The starting design was an 81-residue minibinder modelled against a DUF4913 domain-containing protein from Actinomycetes. It lay against the target mainly through its second helix, the loop after it and a C-terminal strand. All structures and binding effects described here were predicted computationally, and none is an experimental result.

Target sequence: MDRADEPMDSLAPTAEEYDAVQAAIAMVAPLRADGHRVTLNALLDRWKDLADEVEEGYSWCAPELSNDIWCRDILASIWPIIPARVQEIGQLELHSIDERYRRATILWPGHAEGEARWWIWRVPRLLEVDPSEQRGKDWPLGWEMMPFPRPDSVKVISRG

Starting design: GTATVTFIVTNSEGEEEEIIVTVTDDEEDIQEKAEELLEKIKEIFGLDDEEELEELLVLLIRMLRRALDDIFPHQGSISRP

Here is the predicted structure of the unmutated complex.
């Protein structure tokens, strides 16, 4: 089975529902490098993987985080236009991942929890760095050169 | 394999510049493209701290390598507060 057609774990969408989801994704997301279209499951899996990493200690820097959250922008763009049954089945998983991400991150000063693209204004509470790259430094350069101020309450841990 | 990464670089006045980098899965090409990108960012931000530039180069190399392994389009945002 083509991975573009793979159903979500807890969903059994009809062929018509599946086609509607793929059409919605086609409106907002470019094809993958291999020429295949990303699936809803792949978008949710990527969002879940990011939440997992942020909970354990985010090991990348601020511009890489801006890229990592792109999947959540796509999810937000398609959610209102995919079939209602697909929304209802997927909403529990999406909400669960969203809540994990909110708990694992802090909100920039001056932004509200209820903003439409709330995820772009959040910074991981826990950053994981390689000691060989940060010897003698408290804060990695990539975070100081990013579009938001140095987080006051973010903790940095060493990877080994 | 090859990857194309779009960098949106925003200066202190809020002006955005789009820099598109195409890189192959070859260590010399990755290094060369990261150094070219660093030079552009250095000029945009007026950076002159050698330690800061070295750390930024490491960041850029990691982003390019990550893009070569990722199936999604890559876009990173870099700005100066």
């Amino acid at each position: 089975m083509d991975r573009a057609d793979e159903p979500m774990d807890s969903l059994a969408p009809t062929a018509e529902e599946y086609d509607a989801v793929q059409a919605a994704i086609a409106m907002v997301a470019p094809l993958r490098a291999d020429g295949h279209r990303v699936t809803l499951n792949a978008l949710l899996d990527r969002w879940k993987d990011l939440a997992d990493e942020v909970e354990e200690g985010y090991s990348w820097c601020a511009p890489e985080l801006s890229n990592d959250i792109w999947c959540r922008d796509i999810l937000a763009s398609i959610w209102p236009i995919i079939p209602a049954r697909v929304q209802e089945i997927g909403q529990l998983e999406l909400h669960s991942i969203d809540e994990r991400y909110r708990r694992a991150t802090i909100l920039w000063p001056g932004h509200a929890e209820g903003e439409a693209r709330w995820w772009i204004w959040r910074v991981p509470r826990l950053l994981e760095v390689d000691p060989s790259e940060q010897r003698g430094k408290d804060w990695p350069l990539g975070w100081e050169m990013m579009p938001f101020p140095r987080p006051d309450s973010v903790k940095v841990i060493s990877r080994g | 394999g090859t990857a194309t990464v779009t960098f949106i670089v925003t200066n202190s006045e809020g002006e955005e510049e789009e820099i598109i980098v195409t890189v192959t899965d070859d260590e010399e090409d990755i290094q060369e493209k990261a150094e070219e990108l660093l030079e552009k960012i250095k000029e945009i931000f007026g950076l002159d701290d050698e330690e800061e530039l070295e750390e930024l180069l490491v960041l850029l190399i990691r982003m390019l390598r990550r893009a070569l392994d990722d199936i999604f389009p890559h876009q990173g945002s870099i700005s100066r507060p």

In the binder's second helix, Arg62 and Arg66 rested on target Trp60 and formed salt bridges with target Glu133 and Asp68, respectively. In the loop, binder Asp70 paired with target Arg46, while binder Phe72 sat among target Val38, Leu43, Arg46 and Trp70. The strand then ran past target Pro63, Ser66 and Asn67, hydrogen bonding to the latter two. Each round of swaps was made on the best design so far, called the parent, and compared with it.

Round 1 introduced p.Ile71Pro, which scored above the starting design. In the binder's loop, isoleucine had leaned on target Arg32. Proline kept that contact and added a backbone-to-backbone hydrogen bond with target Ala33, while binder Pro81 came to rest on target Met145. Because proline restricts the backbone, it may have held the loop in a shape suited to the new bond. This variant became the parent.

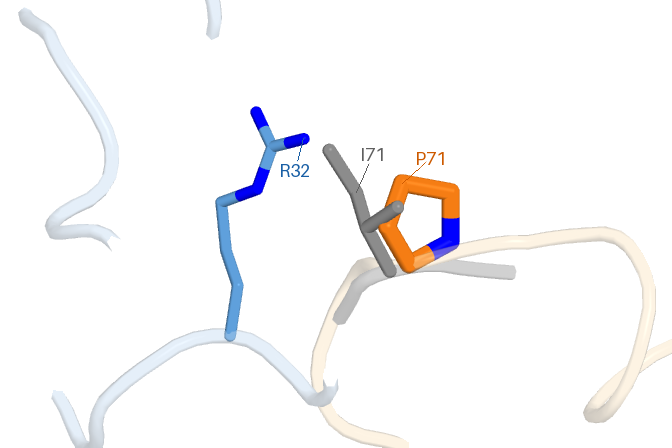
The p.Ile71Pro swap beside target Arg32, with the old side chain in gray, the new one in orange and the target residue in blue. Here and below, any dashes link polar atoms that lie close in one sampled model; a bond that most other predictions lack is treated as absent in the text.

In round 2, p.Ser77Val scored about level with the parent. This strand position kept its backbone hydrogen bond to target Ser66, and valine added some packing against the same residue. The serine hydroxyl therefore seemed dispensable, but the extra nonpolar contact brought no clear predicted benefit, and the parent stayed as it was.

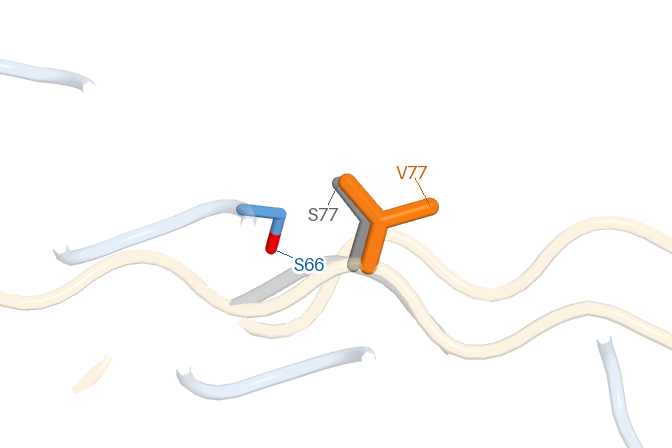
The p.Ser77Val swap next to target Ser66.

Round 3 combined p.Leu59Arg/p.Ser77Thr and scored below the parent. In the binder's helix, Leu59 had packed against target Cys61, whereas arginine formed a salt bridge with target Glu133. Binder Thr77 preserved the backbone bond to target Ser66. Elsewhere, binder Arg62 lost a salt bridge it had made with target Glu64 in the parent, and binder Pro81 left target Met145. A second arginine may have disturbed the charge pairing around Arg62, although neither swap was tested alone.

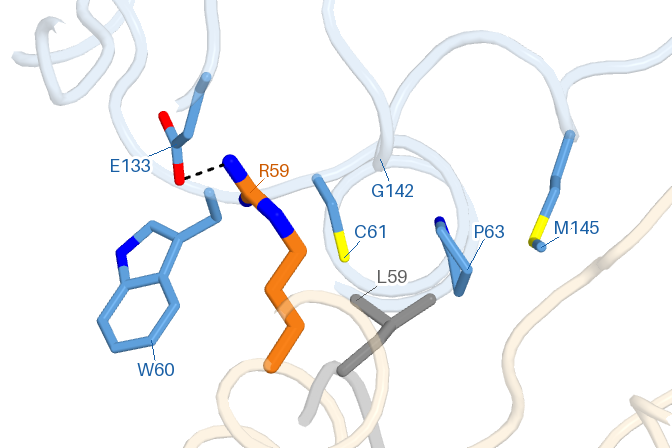
The p.Leu59Arg swap among target Trp60, Cys61, Pro63, Glu133, Gly142 and Met145.

The round 4 swap, p.His74Leu, also scored below the parent. At the start of the binder's strand, histidine had both packed against target Asn67 and hydrogen bonded to it. With leucine, the binder could not be placed reliably, so there were no new contacts to interpret. A leucine side chain cannot hydrogen bond to an asparagine amide, which plausibly contributed.

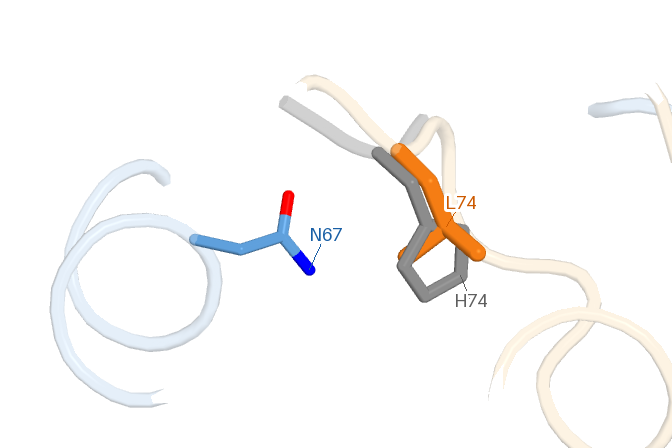
The p.His74Leu swap beside target Asn67.

With p.Ser77Phe, round 5 scored below the parent. Phenylalanine lay against target Ser66, but the backbone hydrogen bond to that residue disappeared, as did the salt bridge between binder Arg62 and target Glu133. Since valine had been tolerated here, the likely difficulty was the bulk of the ring, which may have nudged the strand out of position.

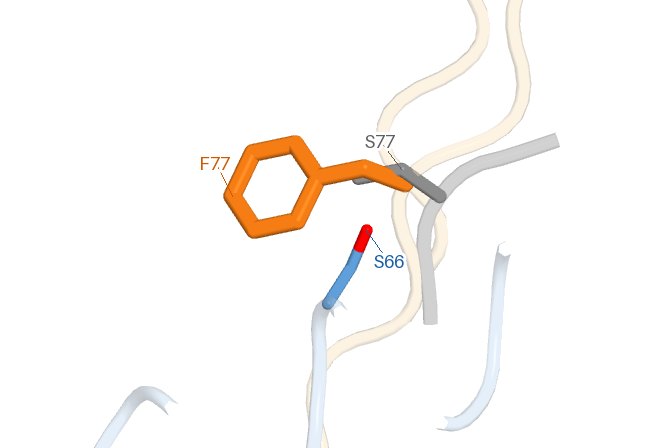
The p.Ser77Phe swap with target Ser66.

Round 6 tested p.Arg66Val, and the design scored far below the parent. From the binder's helix, arginine had lain against target Trp60 and paired with target Asp68. The valine variant gave no dependable model of the complex. Short, uncharged and less suited to helices, valine probably could not replace a side chain that served both an aromatic ring and a carboxylate.

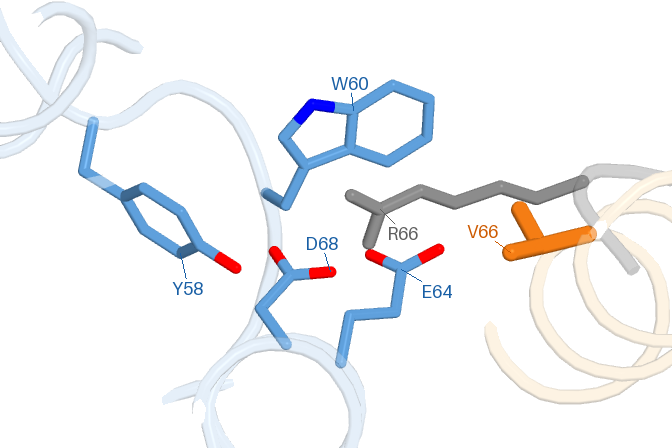
The p.Arg66Val swap near target Tyr58, Trp60, Glu64 and Asp68.

In round 7, p.His74Met scored below the parent. Methionine still touched target Asn67 but lacked the histidine's hydrogen bond. The backbone bond from binder Pro71 to target Ala33 was also lost, along with the contact between binder Pro81 and target Met145. Together with the leucine result, this suggested that nonpolar packing alone was insufficient at binder position 74.

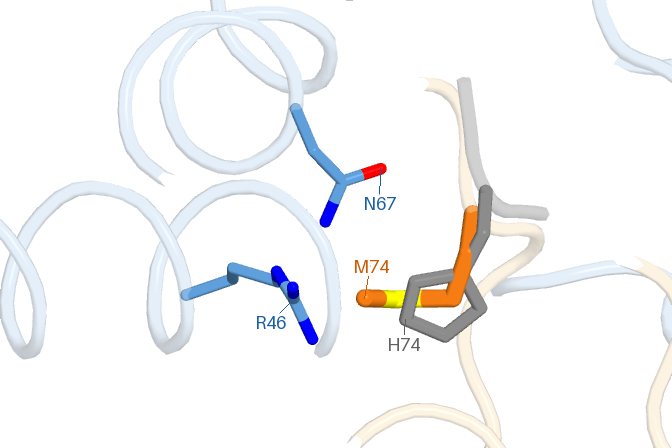
The p.His74Met swap with target Arg46 and Asn67.

Round 8 made the helix swap p.Arg62His, which scored below the parent. Arginine had rested on target Trp60 and bridged to target Glu64 and Glu133, despite lying near the like charge of target Arg159. The histidine variant's placement was uncertain. Histidine is shorter and mostly uncharged at neutral pH, so it probably could not sustain those salt bridges.

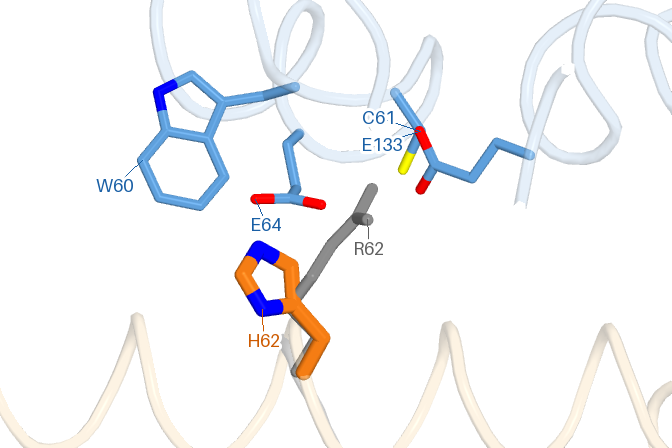
The p.Arg62His swap among target Trp60, Cys61, Glu64 and Glu133.

The p.Pro73Ala variant of round 9 scored roughly the same as the parent. In the binder's loop, proline had packed against target Pro30 and Trp70, whereas alanine only grazed target Asn67. Its neighbours rearranged: binder Pro71 lost its contacts with target Arg32 and Ala33, while binder Phe72 picked up target Arg32. Binder His74 gained contact with target Trp70 and exchanged its hydrogen bond to target Asn67 for one involving the backbone. These gains and losses may have cancelled, and the swap was not kept.

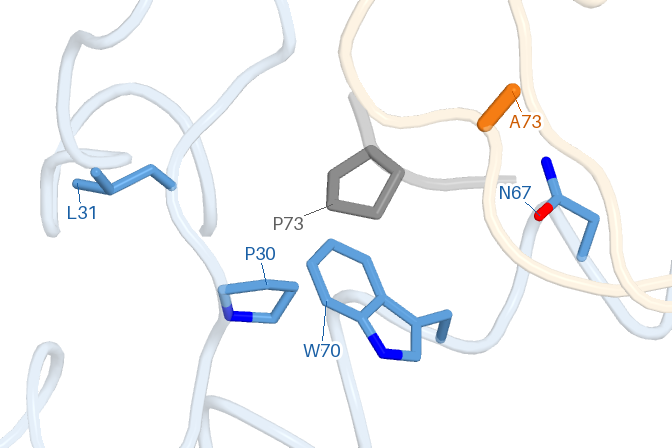
The p.Pro73Ala swap near target Pro30, Leu31, Asn67 and Trp70.

Round 10 shortened two side chains with p.Glu55Asp/p.Ile78Val and scored below the parent. In the helix, binder Asp55 retained the glutamate's salt bridge with target Arg135 and its packing against target Leu141, and it avoided a close approach to target Glu144. In the strand, binder Val78 made no stable contact where isoleucine had reached target Pro63. The binder shifted, its Ser77 losing the backbone bond to target Ser66 and its Pro81 leaving target Met145. These changes pointed toward the strand swap, but the pairing left the cause unresolved.

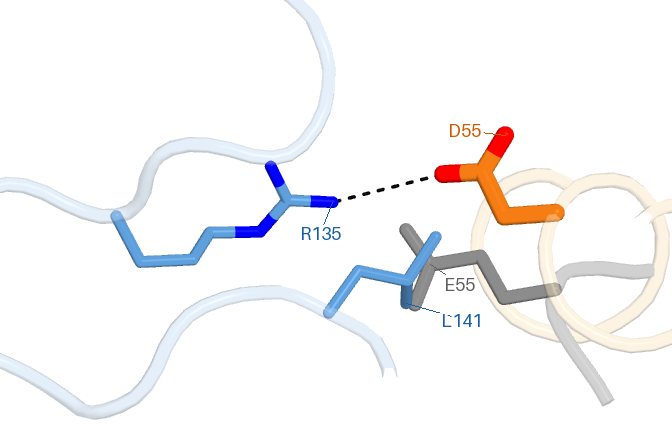
The p.Glu55Asp swap beside target Arg135 and Leu141.

In round 11, p.Pro71Glu/p.Ser77His scored below the parent. Binder Glu71 packed against target Arg32 and made a backbone hydrogen bond to it, but the proline's bond to target Ala33 was gone. Binder His77 merely brushed target Pro63 and Ser66, losing the backbone bond as phenylalanine had. Binder Asp70 also came close to the like-charged target Asp68. A ring at position 77 may again have unsettled the strand, though the two swaps could not be separated.

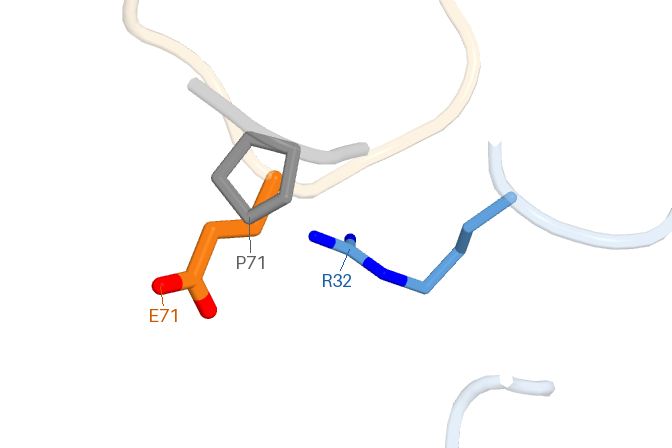
The p.Pro71Glu swap next to target Arg32.

Round 12 paired p.Arg62Met/p.His74Leu, and the result scored far below the parent. No trustworthy arrangement of the complex emerged. Neither new side chain could supply the old polar contacts, namely the salt bridges from binder Arg62 to target Glu64 and Glu133 and the hydrogen bond from binder His74 to target Asn67. The drop was larger than with p.His74Leu alone, suggesting that removing the arginine carried an additional cost.

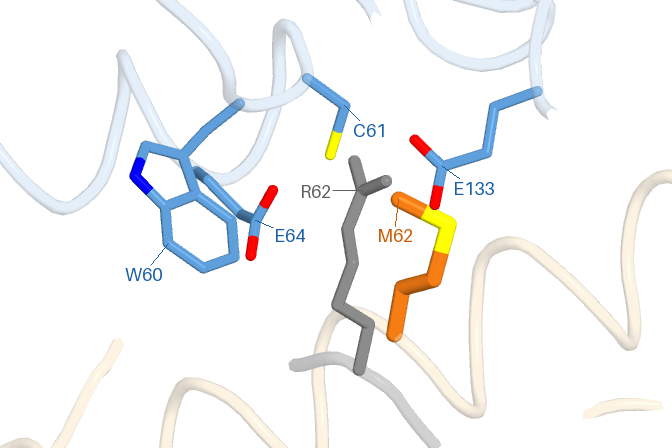
The p.Arg62Met swap among target Trp60, Cys61, Glu64 and Glu133.

Round 13 paired p.Pro71Glu/p.Gly76Ile and scored far above the parent. Where proline had simply packed against target Arg32, binder Glu71 now formed a salt bridge with it and kept the backbone bond to target Ala33, despite the nearby negative charge of target Asp34. In the strand, binder Gly76 had scarcely reached target Pro63 and Ser66, whereas isoleucine packed against target Pro63 and Asn67. Binder Leu59 lost its contact with target Cys61.

Isoleucine suits an extended backbone and may have filled space that glycine left empty. However, it was never tested alone, and the glutamate made different contacts here than in round 11, so the gain could be assigned only to the pair. Both swaps were carried into the new parent.

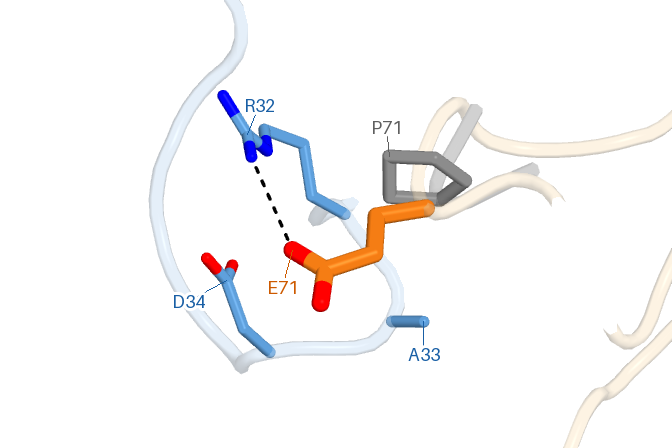
The p.Pro71Glu swap with target Arg32, Ala33 and Asp34.

In round 14, p.Met63Tyr scored below this new parent. From the binder's helix, methionine had packed against target Pro63 and Glu64. Tyrosine kept both contacts and added target Cys61, so the contacts did not explain the decline. A flexible side chain may simply have fitted this surface better than a rigid ring.

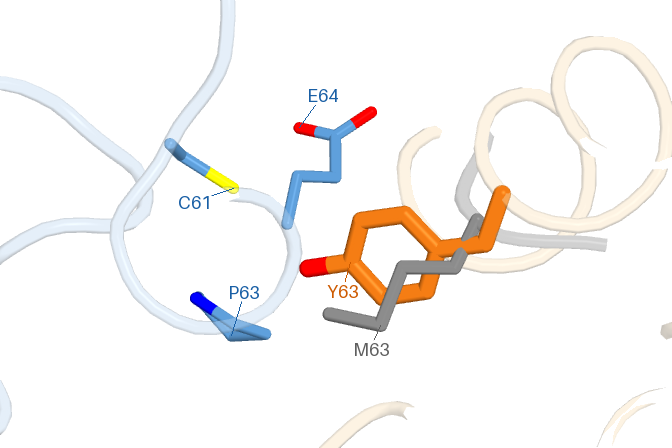
The p.Met63Tyr swap near target Cys61, Pro63 and Glu64.

Round 15 introduced p.Arg62Tyr, which scored far below the parent. The arginine's salt bridge with target Glu133 vanished, and tyrosine made only glancing contact with target Glu64. Binder Gln75 also came away from target Trp70. As with histidine and methionine, the result was consistent with a need for a long, positively charged side chain here.

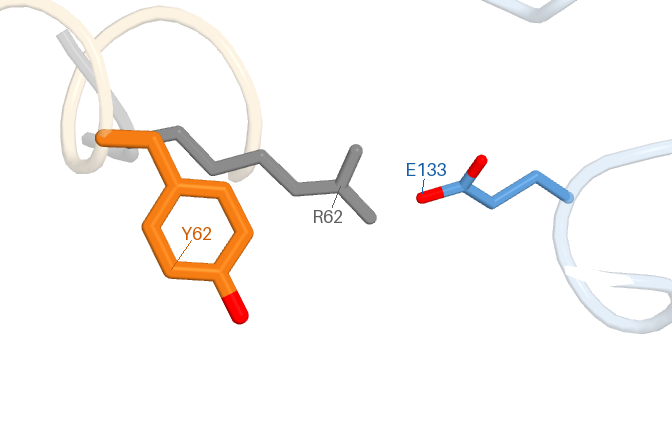
The p.Arg62Tyr swap beside target Glu133.

The best design overall came from round 13. It differed from the start by p.Ile71Glu/p.Gly76Ile, scored far above it and had a confidently predicted interface.

Final design: GTATVTFIVTNSEGEEEEIIVTVTDDEEDIQEKAEELLEKIKEIFGLDDEEELEELLVLLIRMLRRALDDEFPHQISISRP

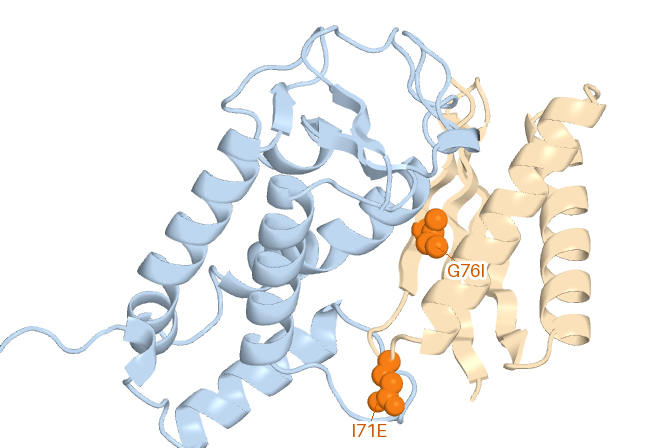
The whole final complex, with the target in pale blue, the binder in pale orange and the changed side chains, binder Glu71 and Ile76, as orange spheres.

For this target, the predictions favored a binder helix with arginines at positions 62 and 66, facing the acidic residues around target Trp60, and methionine over tyrosine at position 63. In the loop, the favored design set Asp70 and Glu71 against target Arg46 and Arg32, kept a backbone bond to target Ala33 and placed Phe72 on the nonpolar patch at target Val38 and Leu43, although binder positions 70 and 72 were never varied. Along the strand, the predictions favored hydrogen-bonding His74, nonpolar Ile76 in combination with Glu71, a small residue at position 77 and, less certainly, isoleucine at position 78. They tolerated alanine at binder position 73 and valine at 77. They disfavored replacing either arginine, making position 74 nonpolar, or putting a ring at position 77 that cost the strand its backbone bond to target Ser66.